Antibody variants against an ArsR-type helix-turn-helix protein

The target, an HTH arsR-type domain-containing protein from Bacillales: MMGAGSIIAVSRLVSLTSNRGVAYNQYMNWDNDAIFKALNDSTRRLILDELSERNEQTLYELTVRLITKHNLSITRQAIAKHISALEDAGLVKSEKKGKYRVIIFNNEPLKNLLKGWVE

The starting antibody Fv: VH: QVQLQQSGPRLVRPSQTLSLTCAISGDSVSKSGLAWSWIRQSPSRGLEWLGRTFYRPSWFDDYAVSVKSRITVNPDTSRNQFTLQLNSVTPEDTALYYCARSEELEDFGNTSFQYWGQGTLVTVSS VL: QSALTQPASVSGSPGQSITISCTGTSSNIGFYDYVSWYQQHPDKAPKVLLYEDDKRASGVSSRFSGSKSGNTASLTISGLQAEDQADYHCSSPTRDTDDVFGGGTKLTVL

Co-folded model of the target and the binder:
């Protein structure tokens, strides 16, 4: 029987469930549906693959690598829109360096999303 | 001294293609770090950036969403000029058209439009 | 209508100061530090006054100053003069590599 241990566990569970709505909103800074939506595009996944291999690329560098290494027929402007979508999902960040926009992969939302699925 | 001189027709019929040319003196259309834009102005919409071309070991183009399906901006290095082609025009494309030069913000757009052509009033009408 | 919002008109008397606002979003004015301001007299092409939010173009009077807070940029003209009567336009790049303009503000000097 789950005597004292079960009472303590139920108390912790009741506390967690009574705060779940509020705690969930407070701890989930990233919208998981937005992350899945951002990943549901082969070009955006290829962009993340490129940034995983060579992080901190400029839009120009990324455009050239996607066209030449991955044989994509894509414009710089189209890549910028993909980066904006990834940025809105929290998967990348931009930093200004002079006239350049440096793109940085942020895998923290993916780690949180996949927690318990792959770890 | 940098100068931009525009030419092209002032009257275009609906459904046809609007074509304008901007000749450059005092600079090269292929000079790295510069961008070459078309901007139009109408009473109802004010100034409206349409698109640009720029050279960065290869040519790149950026276009405004509102005209993206209909616009082409082409450089011509042999004549040191760049052109606007706007397809399938309607009376709403009636405007004063400018070409302009800026410094290219390599991954963002333009810093500012420091040099402007003289402007070409294009009327789209039957 | 325009991606950046400006008042349609502003007026002032000689010697006064006036301010013209330009409001955008976090994807343009709020994303970058590249707001530009242009002066346009009748039948003339626009002329750059300010760039990079608050830097004056060569030859532009110190009576023209710029500022930005959040998604709103401002052009201030102090010591208003008759020749300041013109249209004023703001612009910004966007993070999607296009450029956007405000609808323009007609300044009348009374």
């Amino acid at each position: 029987m789950m005597g004292a241990g079960s009472i303590i566990a139920v108390s912790r569970l009741v506390s967690l469930t009574s705060n779940r709505g509020v705690a969930y909103n407070q701890y989930m800074n990233w919208d998981n549906d937005a992350i899945f939506k951002a990943l549901n595009d082969s070009t955006r996944r290829l962009i993340l693959d490129e940034l995983s291999e060579r992080n901190e690329q400029t839009l120009y560098e990324l455009t050239v690598r996607l066209i030449t290494k991955h044989n994509l027929s894509i414009t710089r402007q189209a890549i910028a829109k993909h980066i904006s979508a990834l940025e809105d999902a929290g998967l990348v960040k931009s930093e200004k360096k002079g006239k350049y926009r440096v793109i940085i992969f942020n895998n923290e939302p993916l780690k949180n999303l996949l927690k318990g699925w792959v770890e | 001294q940098v100068q931009l001189q525009q030419s092209g027709p002032r009257l275009v019929r609906p459904s046809q293609t609007l074509s304008l040319t901007c000749a450059i003196s005092g600079d090269s259309v292929s000079k790295s770090g510069l961008a070459w834009s078309w901007i139009r102005q109408s009473p109802s919409r004010g100034l409206e950036w349409l698109g640009r071309t720029f050279y960065r070991p290869s040519w790149f183009d950026d276009y405004a969403v509102s005209v993206k399906s209909r616009i082409t901006v082409n450089p011509d290095t042999s004549r040191n000029q760049f052109t606007l082609q706007l397809n399938s025009v309607t009376p709403e494309d009636t405007a004063l058209y400018y070409c302009a030069r800026s410094e290219e913000l390599e991954d963002f757009g333009n810093t500012s439009f420091q040099y402007w052509g003289q402007g070409t009033l294009v009327t789209v009408s039957s | 209508q325009s991606a950046l919002t400006q008042p349609a008109s502003v007026s002032g008397s000689p010697g006064q100061s006036i301010t013209i606002s330009c409001t955008g979003t976090s994807s343009n004015i709020g994303f970058y530090d590249y707001v530009s301001w242009y002066q346009q007299h009748p039948d003339k092409a626009p002329k750059v006054l300010l760039y990079e939010d608050d830097k004056r173009a060569s030859g532009v009077s110190s009576r023209f100053s710029g500022s930005k807070s959040g998604n709103t940029a401002s052009l201030t003209i102090s010591g208003l003069q008759a020749e300041d009567q013109a249209d004023y336009h703001c612009s910004s790049p966007t993070r999607d590599t296009d450029d956007v303009f405000g609808g323009g503000t007609k300044l009348t000097v009374l």

The site spans target helices carrying Leu59, Tyr60, Ile67 and the stretch from Arg76 to Asp88, plus strands and a loop from Ser94 to Arg101. Binder residues are marked heavy or light and numbered sequentially along each chain. All structures and binding effects here come from computation, not from experiment. Each mutant is made from and compared with the template, the best design so far.

Problem: What does heavy F54D do in CDR-H2?

Solution: Predicted binding is unchanged, and the template stays. Heavy Phe54 rests against target Arg76, whereas aspartate forms a salt bridge with it. One interaction may compensate for the other.

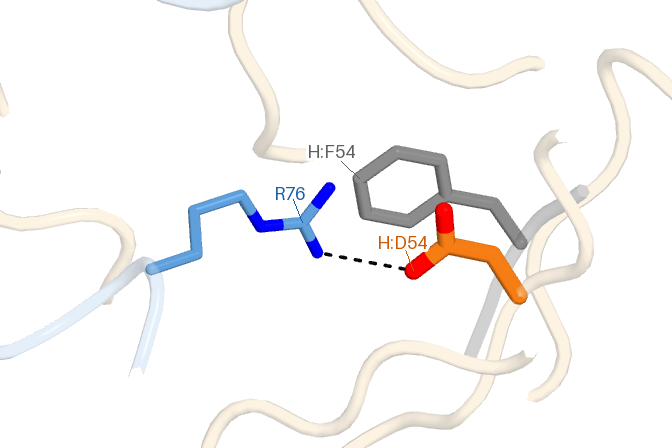
Heavy F54D beside target Arg76, with the old side chain gray, the new one orange and the target blue. Each close-up shows one of several predicted models, with close polar atoms joined by dashes; only those that persist from model to model count as bonds in the text.

Problem: How does light T97K in CDR-L3 fare?

Solution: This mutant is a poorer predicted binder. Light Thr97 lies against target Arg76, so lysine might bring two positive charges together. The mutant cannot be placed reliably, leaving that explanation uncertain.

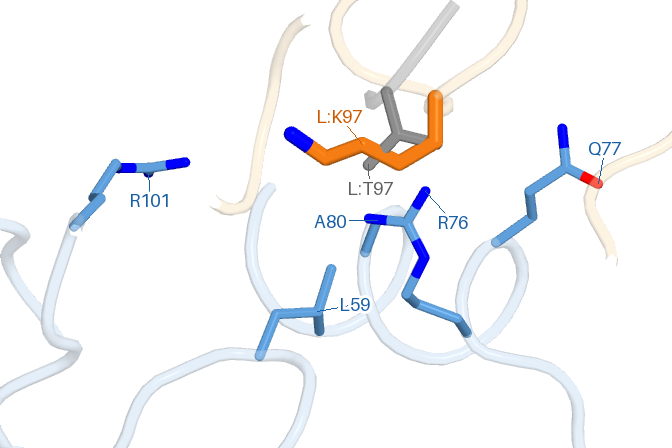
Light T97K with target Leu59, Arg76, Gln77 and Ala80.

Problem: What follows from heavy R52Y in CDR-H2?

Solution: Predicted binding is reduced. Heavy Arg52 sits near the like charge of target Arg76, so removing it might seem helpful. With no dependable model of the mutant complex, the loss goes unexplained.

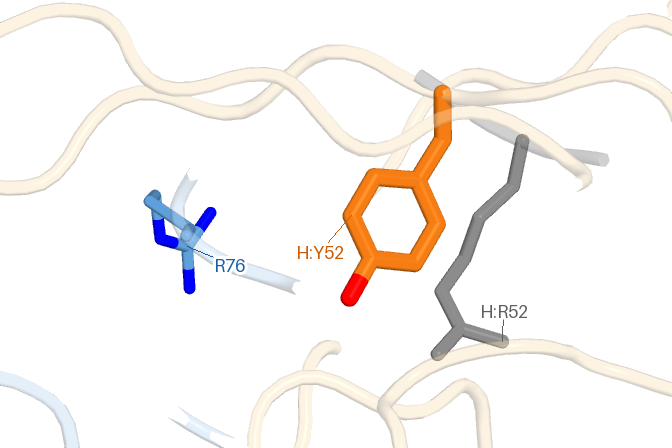
Heavy R52Y beside target Arg76.

Problem: What if heavy D107R in CDR-H3 accompanies light R95M in CDR-L3?

Solution: The pair is predicted to be tolerated, but is not kept. Heavy Asp107 hydrogen-bonds to the backbone of target Leu59, Tyr60 and Arg101, while arginine only grazes target Tyr100. Light Met95 gives up salt bridges to target Glu87 and Asp88, but keeps a backbone hydrogen bond to target Arg101 and packs against it. New contacts from heavy Glu106 to target Leu59 and Tyr60 may offset the losses.

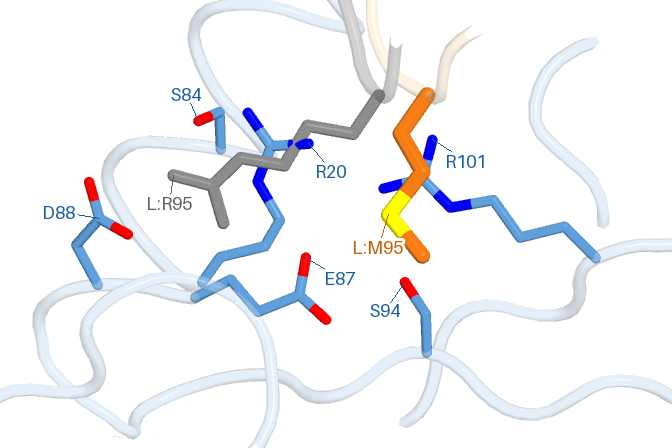
Light R95M with target Ser84, Glu87, Asp88 and Arg101.

Problem: How do heavy E104L and D107N act together in CDR-H3?

Solution: They are predicted to be damaging. Heavy Glu104 brushes target Arg76 and Lys99, and heavy Asp107 bonds to the target backbone. Removing two acids near this basic surface may be costly, but the mutant has no trustworthy pose, and neither replacement is tested alone.

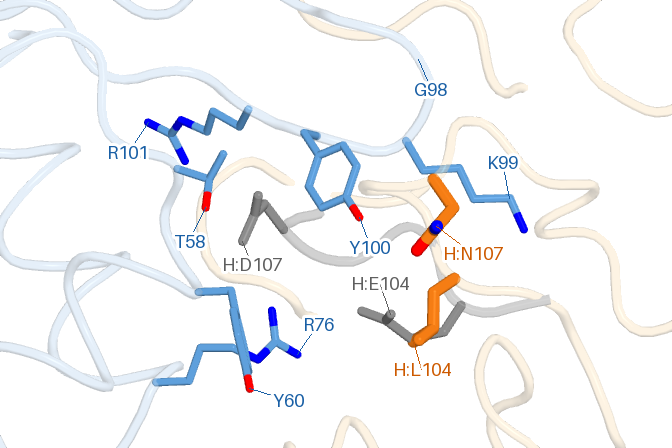
Heavy E104L and D107N laid onto the template's pose, with target Tyr60, Arg76, Lys99 and Arg101.

Problem: What is the effect of light F31Y in CDR-L1?

Solution: Predicted binding is improved, and this mutant becomes the template. Light Phe31 hardly reaches target Glu87, Ser94 and Arg101. Tyrosine hydrogen-bonds to the first two and packs against target Glu87 and Arg101. Its hydroxyl probably suits this polar patch better than a bare ring does.

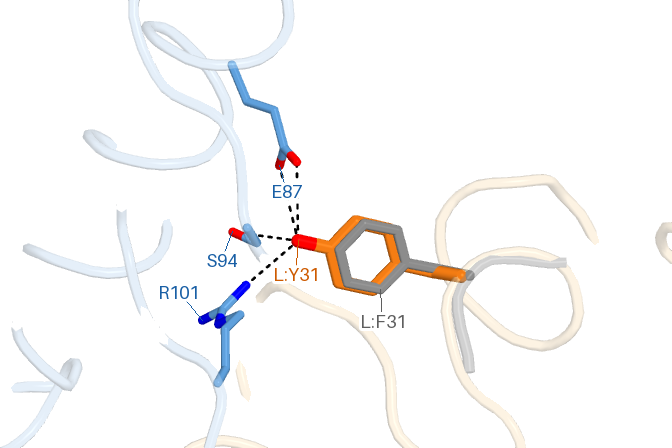
Light F31Y with target Glu87, Ser94 and Arg101.

Problem: What comes of heavy P57D in CDR-H2 with light T97L?

Solution: The result is a better predicted binder, and both replacements are carried forward. Heavy Asp57 hydrogen-bonds to target Tyr60, which proline only skims. Light Thr97 touches target Arg76 and hydrogen-bonds to target Gln77. Leucine spreads across target Leu59, Arg76, Gln77 and Ala80, with a backbone hydrogen bond to that glutamine. Fuller nonpolar packing, the new bond from heavy Asp57 or both could account for the gain.

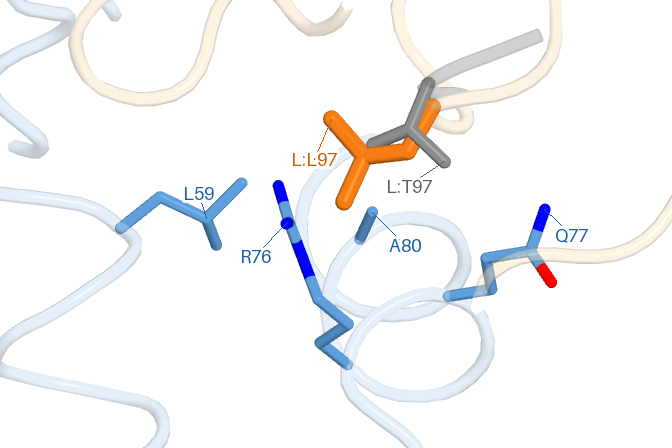
Light T97L with target Leu59, Arg76, Gln77 and Ala80.

Problem: What happens with light D96N and L97T in CDR-L3?

Solution: Predicted binding is greatly reduced. Light Asn96 keeps the hydrogen bond to target Ser84 but lacks aspartate's salt bridge to target Lys81. The return to light Thr97 removes packing against target Leu59 and Ala80. Both losses plausibly matter, though their shares are unknown.

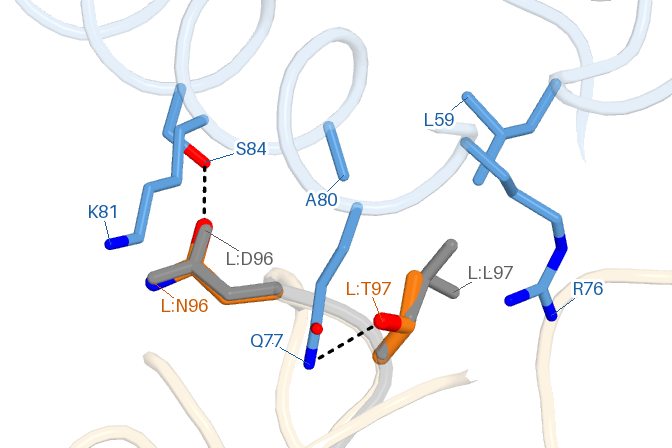
Light D96N and L97T with target Leu59, Gln77, Ala80, Lys81 and Ser84.

Problem: How does heavy F108Y in CDR-H3 combine with light R95K?

Solution: The mutant is a poorer predicted binder. Heavy Tyr108 retains phenylalanine's packing against target Lys96 and Lys99, but not Tyr100 and Arg101. Light Arg95 engages target Ser84, Glu87, Asp88 and Arg101, whereas lysine keeps only the salt bridge to Glu87. Light Tyr31 also loses its hold on that glutamate, so the cost may be spread over several positions.

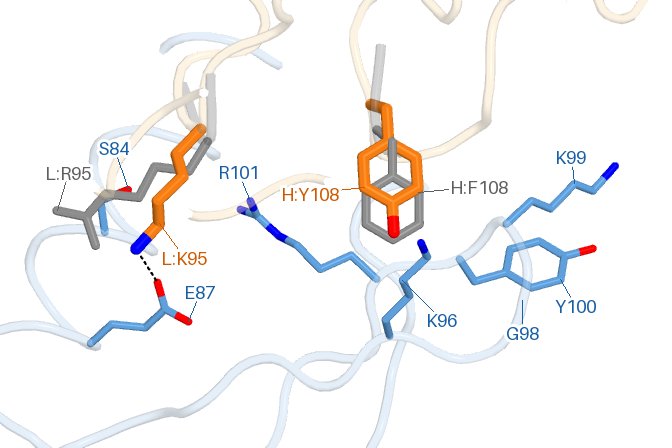
Heavy F108Y and light R95K with target Glu87, Lys96, Lys99 and Arg101.

Problem: What does heavy F60Q do in CDR-H2?

Solution: The replacement is predicted to be tolerated, and the template stands. Heavy Phe60 leans on target Tyr60 and Arg76, while glutamine makes only faint contact with the arginine. The ring's packing therefore seems dispensable here.

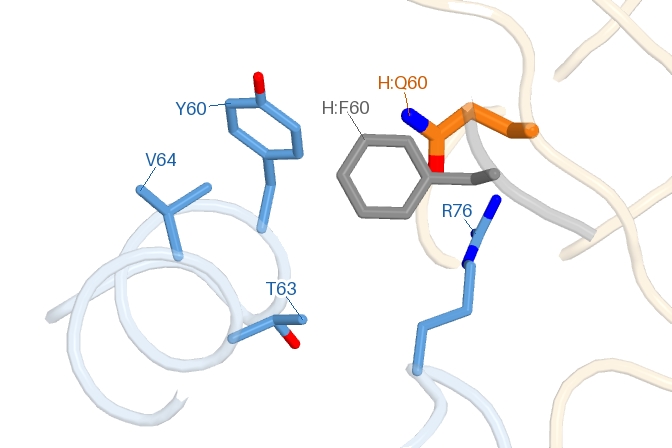
Heavy F60Q with target Tyr60, Thr63, Val64 and Arg76.

Problem: What about light Y34P in CDR-L1 together with light L97I?

Solution: This pair is predicted to be severely damaging. Light Tyr34 just reaches target Lys96, and proline makes no lasting contact. Light Ile97 keeps much of leucine's packing but loses target Ala80 and the backbone bond to target Gln77. These modest changes do not fully explain the drop. Proline may distort its loop, or isoleucine's branching may fit poorly.

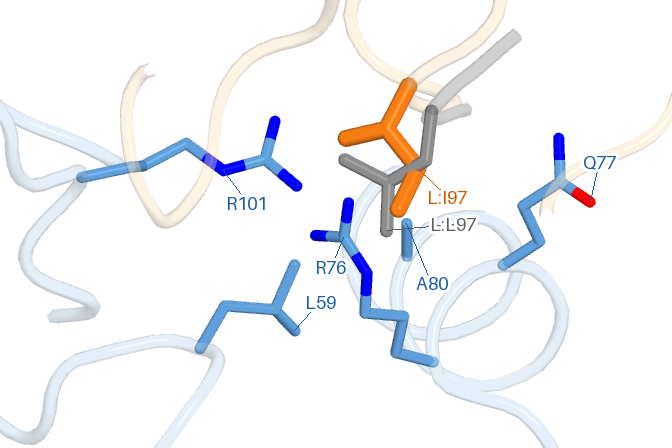
Light L97I with target Leu59, Arg76, Gln77 and Ala80.

Problem: How do heavy E106S and F108Q in CDR-H3 fare?

Solution: They leave predicted binding unchanged and are not kept. Heavy Ser106 loosens glutamate's contact with target Tyr100, and heavy Gln108 retains only target Arg101 among the ring's partners. New hydrogen bonds, including heavy Asp107 to target Thr58 and light Tyr34 to the backbone of target Lys99, may compensate.

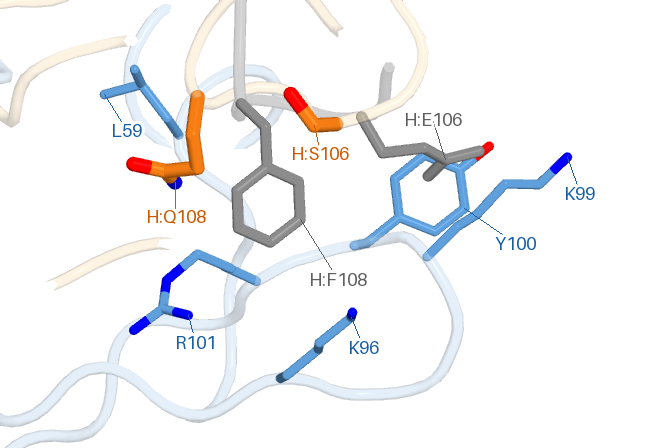
Heavy E106S and F108Q with target Lys96, Lys99, Tyr100 and Arg101.

Problem: What results from light D33I in CDR-L1 with light R95K?

Solution: Predicted binding is reduced. Light Asp33 has marginal contact with target Lys96, and isoleucine has no steady partner. Light Lys95 bridges to target Asp88 but loses target Glu87 and Ser84. Lysine may fit this spot poorly, yet it is never tested alone, and the earlier methionine mutant loses both bridges without predicted cost.

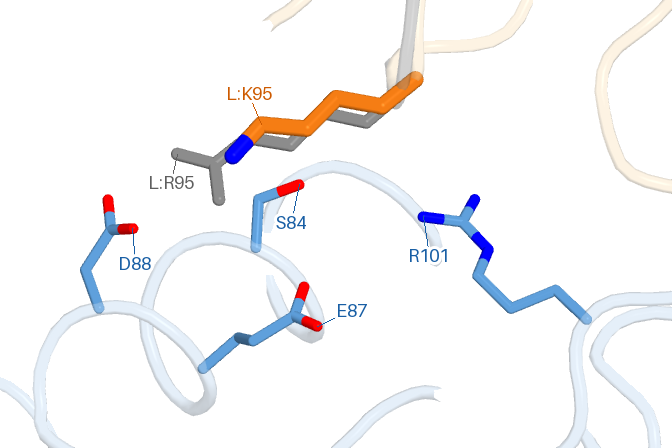
Light R95K with target Ser84, Glu87, Asp88 and Arg101.

Problem: What is the effect of heavy S58L in CDR-H2?

Solution: It is predicted to be advantageous and joins the template. Heavy Ser58 has no consistent contact, while leucine packs against Ile67 on a target helix. Pairing these nonpolar side chains probably helps, although contacts also shift elsewhere: heavy Phe60 gains target Thr63, and heavy Asp107 releases target Leu59 and Tyr60 contacts.

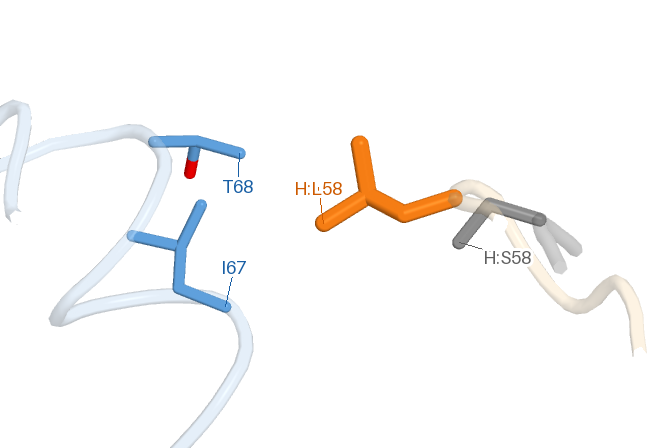
Heavy S58L with target Ile67 and Thr68.

The best design carries heavy P57D and S58L with light F31Y and T97L, and is a far better predicted binder than the start.

Its sequence: VH: QVQLQQSGPRLVRPSQTLSLTCAISGDSVSKSGLAWSWIRQSPSRGLEWLGRTFYRDLWFDDYAVSVKSRITVNPDTSRNQFTLQLNSVTPEDTALYYCARSEELEDFGNTSFQYWGQGTLVTVSS VL: QSALTQPASVSGSPGQSITISCTGTSSNIGYYDYVSWYQQHPDKAPKVLLYEDDKRASGVSSRFSGSKSGNTASLTISGLQAEDQADYHCSSPTRDLDDVFGGGTKLTVL

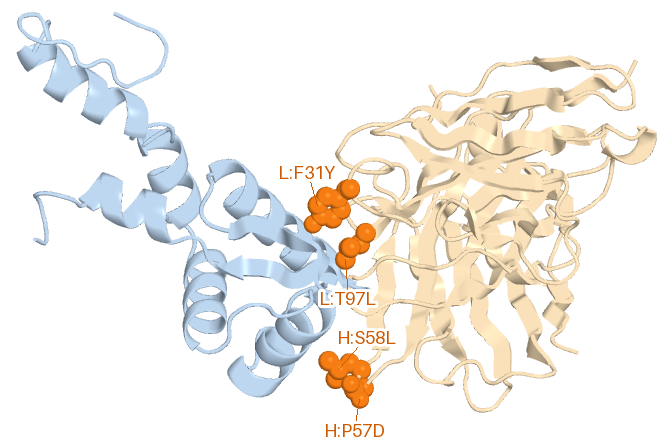
The final complex, with the target pale blue, the binder pale orange and side chains that differ from the start as orange spheres.

Against this target, the predictions favor nonpolar packing on the helices, with polar partners nearby. The clearest evidence supports leucine at heavy 58 against target Ile67, and tyrosine at light 31 beside target Ser94 and Arg101. Paired replacements also support leucine at light 97 over target Leu59 and Ala80, aspartate at heavy 57 by target Tyr60, and aspartate at light 96 opposite target Lys81. Arginine at light 95 reaches target Glu87 and Asp88, though it appears replaceable in one pairing. Heavy 54, 60, 106 and 108 accept some polar replacements.

The predictions disfavor lysine at light 97 and tyrosine at heavy 52. On the evidence of pairs only, they also argue against lysine at light 95, proline at light 34, threonine or isoleucine at light 97, and removing the acids at heavy 104 and 107 together.